# A nanobody against a DUF2794 domain-containing protein

Target, a DUF2794 domain-containing protein from Alphaproteobacteria (possibly one domain of it): MQLIKSKAINYNDKDKVFFSKKELQIILQLYSKQVSCGTCRDYSIDNIKKKAVFSFFKSTFDKPLFQIEKKKDAKNILSFQFNLTYKQKIIETNVSITKILRRLDKRFEFFNKNKKG

Starting nanobody (VHH): QVQLQESGGGTVQPGGSLKLSCSAAPETFSKLEVMGWFRQAPGQEREFVAGIFRIGDIPYYADSVKGRFTISRDNAMNAVYLQMNSVKAEDTAVYYCAAQPLGSGRFGFSRVAYWGQGTQVTVSS

Modelled complex:
């Protein structure tokens, strides 16, 4: 009799990553600022099995201008890290969403100053 | 055809309060992912005021109204409300309810699928 050992059923609910309500509120507040000044017109929120992604869109543009990724920290599985992405390239990584958002806010300020030229 | 019914507009004194509502039929309301308000003053483009995200009832606001306006969602009444406090002359505008259905994965001004007809808010002494 040949026994084929099935892999243990790993329920991935513990591996799912979501932005918290507080995180979403501060992200959406920054988004709303960019809507008000015309820099952004759309956003998306995606929960892919191991990370959460908030995407900022300039208009009907198919690719996001900026993205914030939240995923578990590879060095400490009890904590999270955040990536800031500009046009699909990671430009900042930090365990503090506040530092990521401060960086993003400065990137928007620079972007907004130069969109007139 | 989605019909958004706005109400609550009118004239209010500076520093006063006004509450706007936006409702839809129950079967329509249950399919909306984001609802909110834009406003348009004479000679200006329509600008974002406030929105509320269905999951978690998460509100977000334009800087010009944060701390003065509160958006809320009432699923029993199939409605979204904009409580306007400490109103200013610059709040004078036609206020439009805006809504976007489930399913697109993207939300925002360019994805607004349904607009109300607008309700006038006038701040005057």
């Amino acid at each position: 009799m040949q026994l084929i050992k099935s892999k243990a059923i790993n329920y991935n609910d513990k591996d799912k990553v979501f932005f918290s309500k507080k995180e979403l509120q501060i992200i959406l507040q920054l988004y709303s600022k960019q809507v008000s000044c015309g820099t952004c017109r759309d956003y998306s929120i995606d929960n892919i099995k191991k990370k959460a992604v908030f995407s900022f869109f300039k208009s009907t543009f198919d690719k996001p201008l900026f993205q914030i990724e939240k995923k578990k920290d590879a060095k400490n599985i009890l904590s999270f890290q955040f990536n800031l992405t500009y046009k699909q390239k990671i430009i900042e990584t930090n365990v503090s969403i506040t530092k990521i958002l401060r960086r993003l806010d400065k990137r928007f300020e620079f972007f907004n100053k130069n969109k007139k030229g | 055809q989605v019909q958004l019914q706005e109400s609550g507009g009118g004239t209010v004194q500076p520093g006063g309060s006004l509450k706007l509502s936006c409702s839809a039929a129950p079967e329509t309301f249950s399919k909306l992912e984001v609802m909110g308000w834009f406003r348009q003053a004479p000679g200006q483009e329509r600008e974002f005021v406030a929105g509320i995200f269905r999951i978690g009832d998460i509100p977000y606001y334009a800087d010009s109204v944060k701390g003065r306006f509160t958006i809320s969602r009432d699923n029993a009444m199939n409605a979204v409300y904009l409580q306007m406090n400490s109103v200013k002359a610059e709040d004078t505008a036609v206020y439009y309810c805006a809504a976007q259905p489930l399913g697109s994965g993207r939300f925002g001004f360019s994805r607004v699928a349904y607009w109300g007809q607008g309700t006038q808010v006038t701040v005057s002494s």

The target site combines a helical face, including L24, Q25 and S32, with strand residues R41 to S44, nearby F57 and a loop carrying D62. The binder's CDR2 reaches the helical face and Y43, while its CDR3 pairs with the strand through backbone hydrogen bonds. Numbering is sequential along each chain and follows no antibody scheme.

All structures and outcomes here are computed predictions, not measurements.

## 1. R to K at position 111

Binder R111, in CDR3, only grazes target D42. For the K variant, predicted binding is on a par with the running best, the starting design, which stays.

K111 grazes D42 too, so keeping the charge seems to change little here. Elsewhere, binder Y60 gains a hydrogen bond to target Y43, and binder R106 gains a salt bridge to target D42 and a hydrogen bond to the S59 backbone, without net benefit.

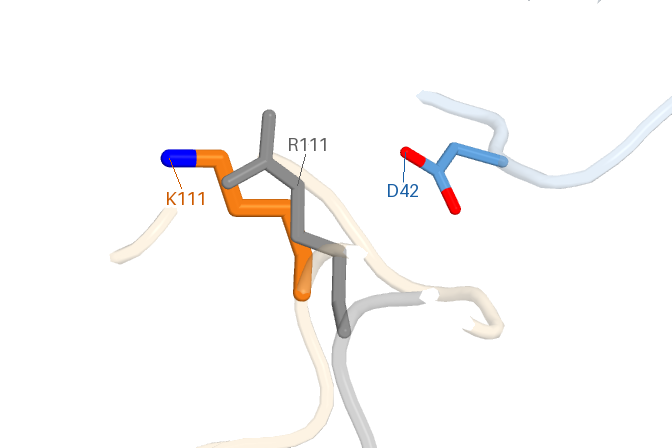
R to K at position 111 beside target D42, with the old side chain gray, the new one orange and target residues blue. The close-ups each come from a single predicted structure, whose polar contacts are dashed; some don't hold up in repeat predictions, and the text doesn't count them.

## 2. S to G at position 110

Binder S110, in CDR3, hydrogen bonds to target D42 through both backbone and side chain. With G in place, the target is predicted to be engaged worse than by the running best.

The variant has no reliable pose. Glycine removes the hydroxyl and adds flexibility, either of which could loosen the hold on D42.

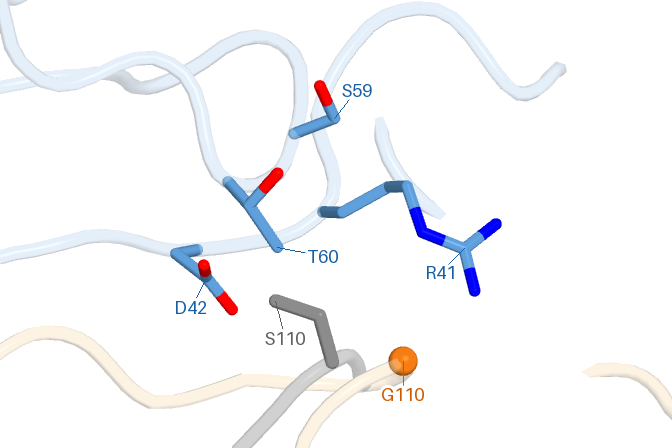
S to G at position 110, with target R41, D42, S59 and T60.

## 3. G to Y at position 108

Binder G108, in CDR3, lies in light contact with target Y31, R41 and D42. Following the change to Y, the binder is expected to bind less tightly.

No placement is trustworthy. G108 sits between two residues that pair with the target strand, where a ring may not fit.

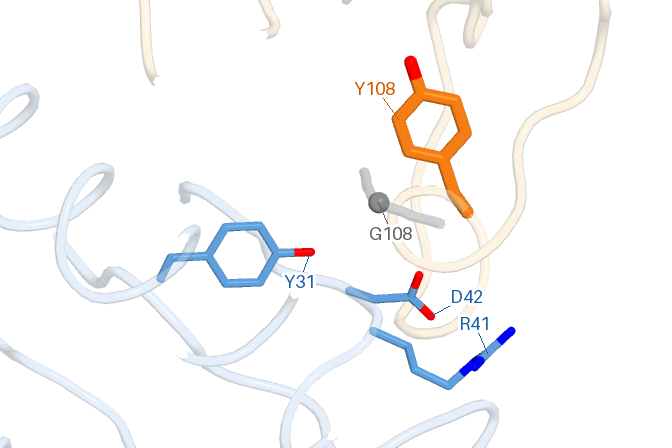
G to Y at position 108, with target Y31, R41 and D42.

## 4. F to Y at position 53, G to L at position 105

Binder F53, in CDR2, rests against target Y43, and G105, in CDR3, brushes target Y43, S44 and I45. With both mutations, the modelled complex seems far more loosely bound.

The pose is uncertain. Both add bulk near Y43 and could crowd it, but their effects cannot be separated.

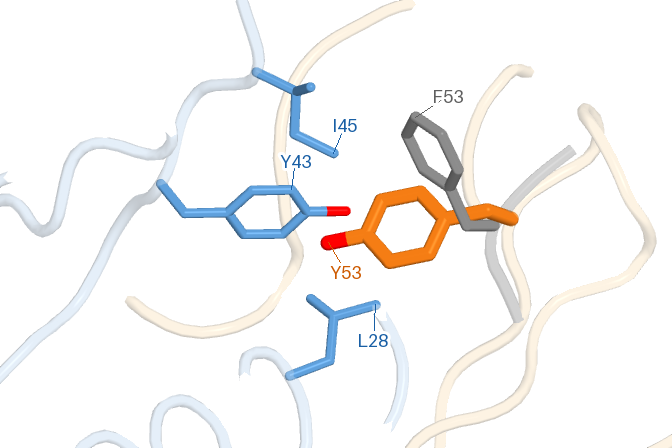
F to Y at position 53, with target L28, Y43 and I45.

## 5. R to S at position 106, S to K at position 110

In CDR3, binder R106 lies against target S44 and F57 and hydrogen bonds to the D62 backbone, while S110 holds target D42. What this variant does to predicted binding is reduce it.

No dependable pose emerges. Serine lacks arginine's reach, and lysine may be too long to replace the hydroxyl at D42, despite its complementary charge. Either could be responsible.

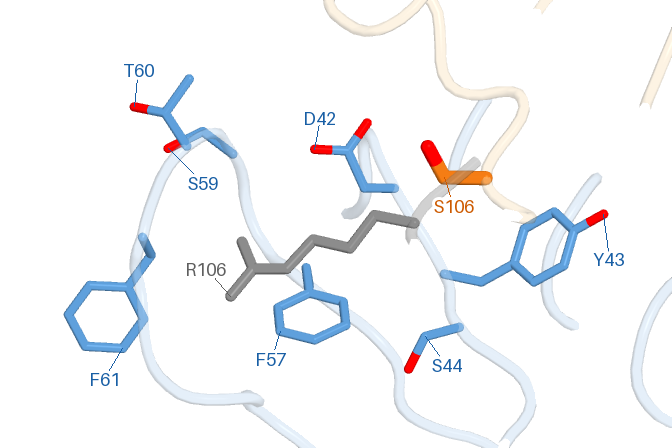
R to S at position 106, with target residues including D42, S44 and F57.

## 6. F to R at position 53

This mutation replaces only the binder ring that meets target Y43. Carrying R, the binder is predicted to bind far worse than the running best.

It cannot be placed with confidence. A flexible, charged side chain is probably a poor substitute for a flat, nonpolar ring here.

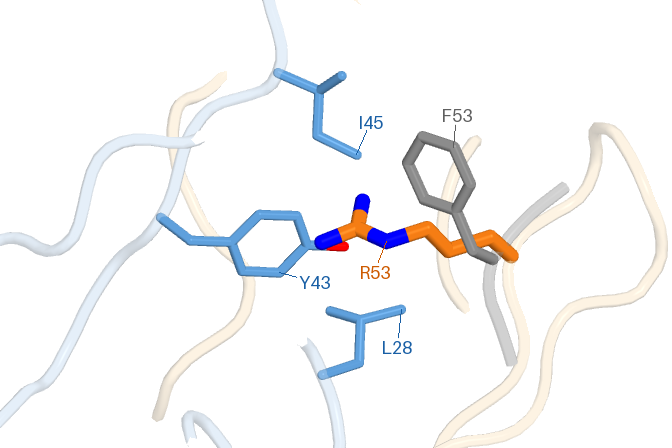
F to R at position 53, with target L28, Y43 and I45.

## 7. F to W at position 53, G to Y at position 108

Binder F53 contacts target Y43, and G108 skims target Y31, R41 and D42. For this pair, the computed result is a large loss in binding relative to the running best.

The pose is unresolved. Y108 was already unfavorable alone, and the larger loss here suggests that tryptophan adds crowding, though it is never tested separately.

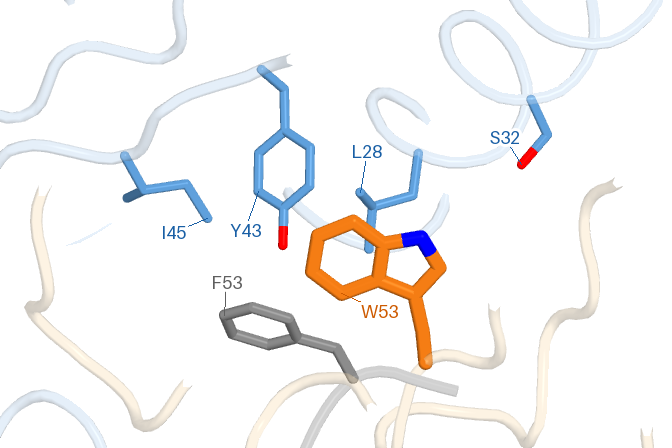
F to W at position 53, with target L28, S32, Y43 and I45.

## 8. G to D at position 56

Binder G56, in CDR2, makes only glancing contact with target K21. With D in place, predicted engagement is far worse than for the running best.

There is no credible pose, although an acid near a lysine looks attractive. The contacts do not explain this; the loop may need a backbone shape that glycine adopts easily.

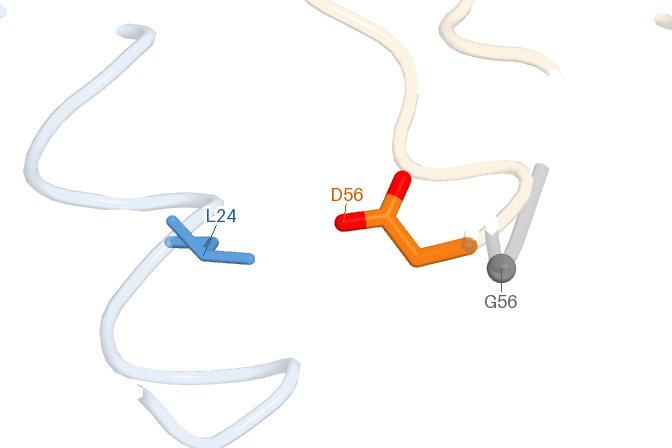
G to D at position 56, with target L24.

## 9. R to M at position 106, F to Y at position 109

Binder R106 contacts target S44, F57 and the D62 backbone. F109, also in CDR3, lies against target R41 and pairs with its backbone. Following both mutations, the binder is expected to bind about as tightly as the running best, which is retained.

M106 keeps the contact with F57, Y109 only brushes target T60, and binder S110 loses a hydrogen bond to target D42. The contacts do not explain the parity, though a long nonpolar chain may do part of arginine's job.

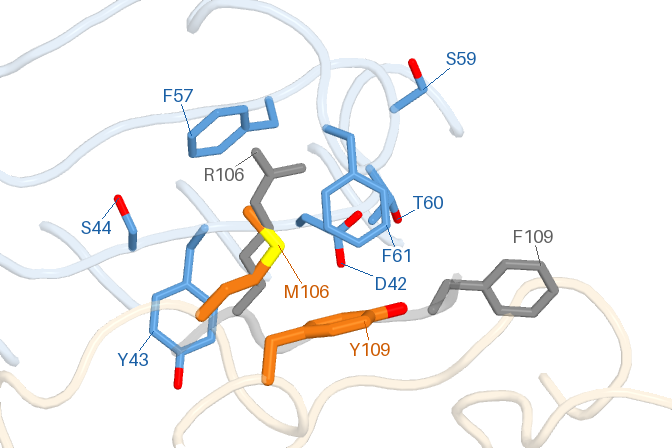
R to M at position 106 and F to Y at position 109, with target residues including D42, F57 and T60.

## 10. T to I at position 28, E to L at position 33

Binder T28 and E33, both in CDR1, have no persistent target contact. With both mutations, the modelled complex seems far more tightly bound, and this variant becomes the running best.

I28 still makes no lasting contact, but L33 settles against target Y43. Binder I55 now meets target Q25, G105 pairs with the target I45 backbone, and R106 forms a salt bridge with target D42. Replacing an acid with leucine beside a nonpolar patch plausibly improves the seating, although I28 may contribute.

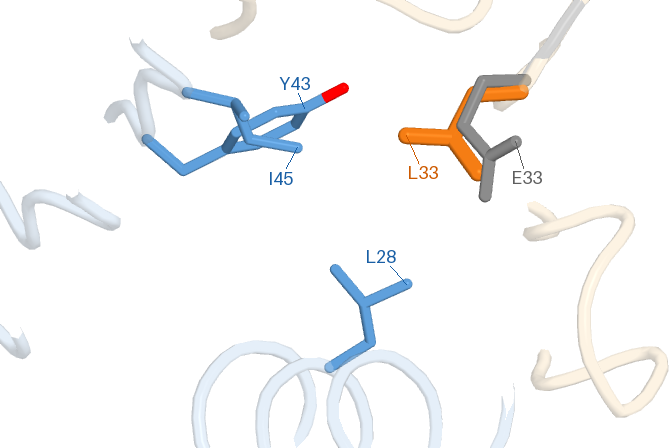
E to L at position 33, with target L28, Y43 and I45.

## 11. P to T at position 59

Binder P59, in CDR2, has no regular contact with the target. What T does to predicted binding is improve it, and the mutation is carried forward.

T59 has no regular contact either, so the contacts offer no explanation. Removing proline's constraint might help neighboring binder residues settle on the helical face.

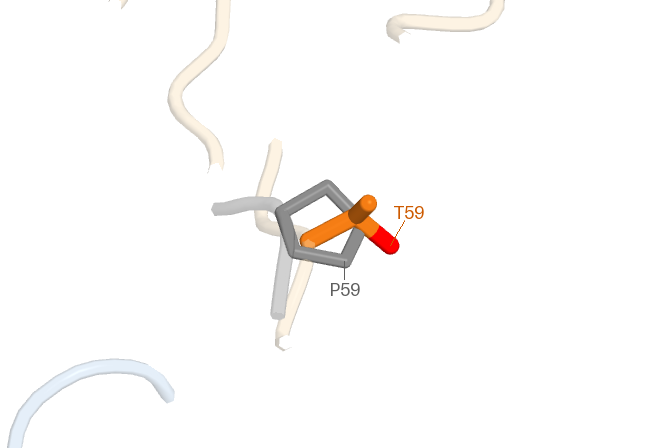
P to T at position 59, with no target residue close enough to draw.

## 12. F to Y at position 53, R to M at position 106

Binder F53 now nestles among target L28, Y31 and Y43. R106 lies against target D42 and F57, with a salt bridge to D42 and a hydrogen bond to the F61 backbone. Carrying both mutations, the binder is predicted to bind far worse than the running best.

No reliable pose is found. Y53 has now appeared in two large losses, while M106 was tolerated in an earlier pair, which casts suspicion on the added hydroxyl. However, methionine here also removes a salt bridge.

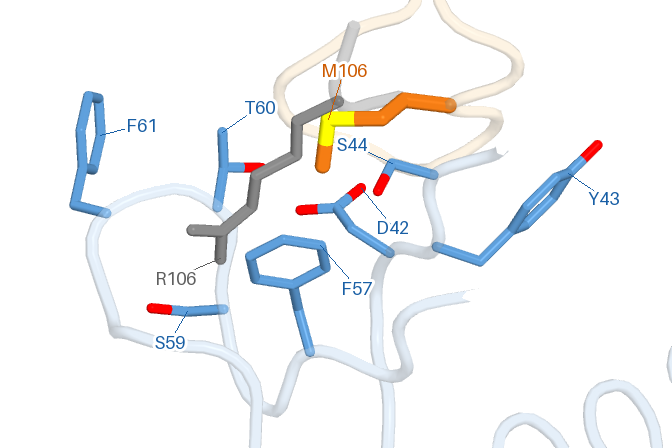
R to M at position 106, with target residues including D42, F57 and F61.

## 13. F to N at position 53

Here binder F53, with its contacts to target L28, Y31 and Y43, changes alone. The computed result for binding is a large loss relative to the running best.

The pose is again uncertain. Small, polar asparagine probably cannot fill the space. Taken with the other substitutions, this suggests that both phenylalanine's size and its nonpolar character matter.

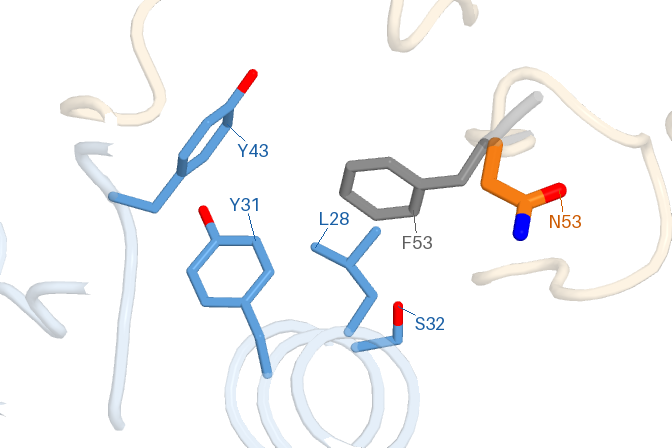
F to N at position 53, with target L28, Y31, S32 and Y43.

## 14. G to T at position 105, F to L at position 107

Binder G105 runs lightly along target Y43 to D46. F107, in CDR3, leans on target Y43 and pairs with its backbone. With T and L in place, the target is predicted to be engaged far worse than by the running best.

The binder has no convincing placement. A branched residue at 105 could obstruct strand pairing, and leucine gives up the ring against Y43; neither effect is isolated.

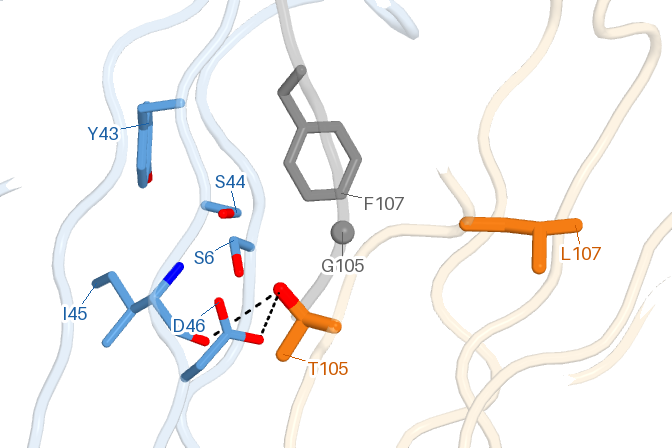
G to T at position 105 and F to L at position 107, with target residues including Y43 to D46.

## 15. L to Y at position 102, R to K at position 111

In CDR3, binder L102 touches target I4, while R111 now has no stable contact. Following both mutations, the binder is expected to bind more tightly, and the variant becomes the running best.

Y102 has no lasting contact, and K111 grazes target D42. Binder S104 gains a hydrogen bond to the target N47 backbone, I55 reaches target K21, and R106 meets target S44. Binder L33 loses its packing with target Y43, and F109 loses both packing with target V35 and backbone pairing with R41.

The benefit may come from a resettled CDR3. K111 alone was neutral, but in an earlier background, so Y102 cannot take sole credit.

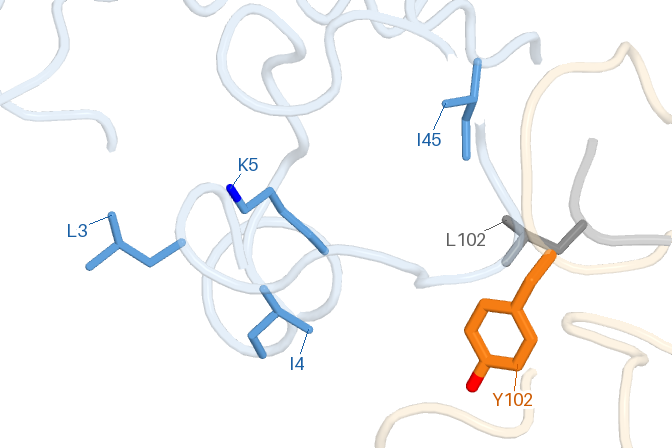
L to Y at position 102, with target L3, I4, K5 and I45.

## 16. I to T at position 28, L to E at position 33

These mutations restore the starting CDR1. Binder I28 has no persistent contact, and L33 only brushes target L28, Y43 and I45. With the reversal, the modelled complex seems far more loosely bound.

Neither restored residue holds the target, and the pose shifts. Binder F53 trades target Y31 for I45, and I55 loses target L24 and Q25. This mirrors trial 10 and suggests that the pair helps seat CDR2, even with little direct contact.

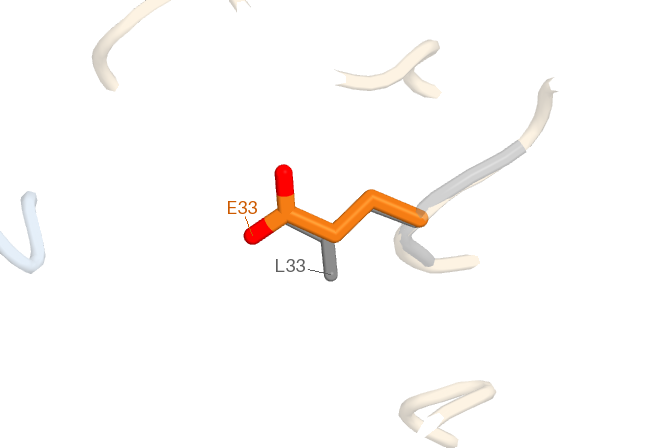
L to E at position 33, with no target residue close enough to draw.

## 17. L to N at position 33, S to R at position 104

Binder L33 borders target L28, Y43 and I45, and S104, in CDR3, hydrogen bonds to the target N47 backbone. What this variant does to predicted binding is reduce it sharply.

No pose is dependable. Asparagine puts a polar group by the nonpolar patch, as glutamate did, while arginine may be too large to keep serine's bond. Both could contribute.

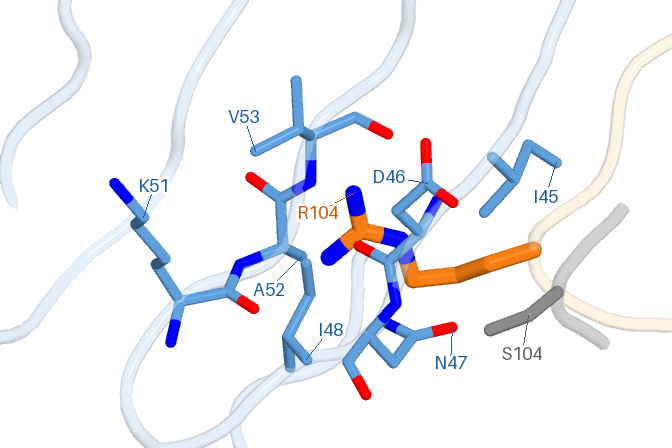
S to R at position 104, with target residues including I45, D46 and N47.

## 18. G to Y at position 103, G to E at position 108

In CDR3, binder G103 skims target I45 and N47, and G108 skims target R41 and D42. Carrying both mutations, the binder is predicted to bind far worse than the running best.

Its placement is uncertain. Both add side chains close to the target strand, and E108 may also repel D42. Crowding would fit both replacements tried at 108, though this pair does not isolate it.

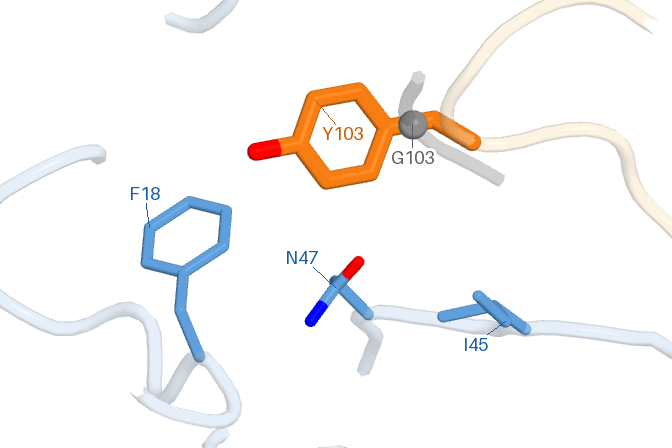
G to Y at position 103, with target F18, I45 and N47.

## The resulting design

The overall best is the variant from trial 15: QVQLQESGGGTVQPGGSLKLSCSAAPEIFSKLLVMGWFRQAPGQEREFVAGIFRIGDITYYADSVKGRFTISRDNAMNAVYLQMNSVKAEDTAVYYCAAQPYGSGRFGFSKVAYWGQGTQVTVSS

It carries T to I at position 28, E to L at 33, P to T at 59, L to Y at 102 and R to K at 111. Its interface is confidently modelled, and its predicted binding is far better than the start's.

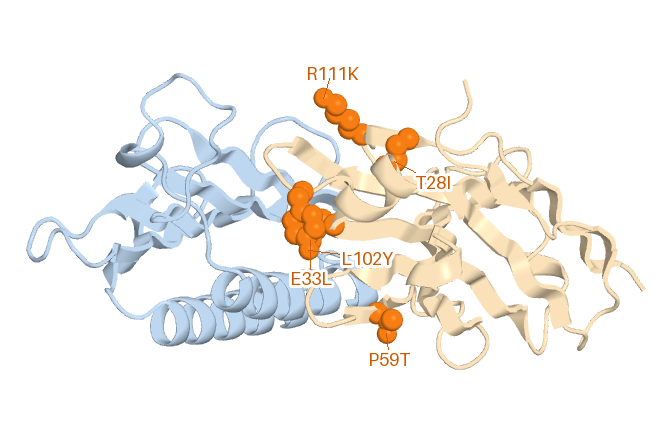
The whole final complex, with the target pale blue, the binder pale orange and side chains that differ from the start as orange spheres.

## What this target wants

The predictions favor a nonpolar cover for target L28, Y31 and Y43, centered on phenylalanine at binder position 53. Binder I55, I58, Y60 and F48 extend the packing along the helical face from K21 to V35, although none is varied here. In CDR1, I28 with L33 is favored as a pair, and T59 is preferred to proline in CDR2.

Along the target strand, the models favor a close-lying CDR3, with binder G105 and F107 pairing with the backbones of target I45 and Y43. Small hydroxyl side chains at binder 104 and 110 bond to the target N47 backbone and to D42. Position 106 seems to suit a long side chain reaching target F57, with arginine also bridging to D42. Y102 with K111 is favored together.

The predictions argue against replacing binder F53, putting polar residues at 33, removing the serine at 110, or adding side chains at glycines 56 and 108. The same caution applies to glycines 103 and 105, though they are changed only alongside other mutations.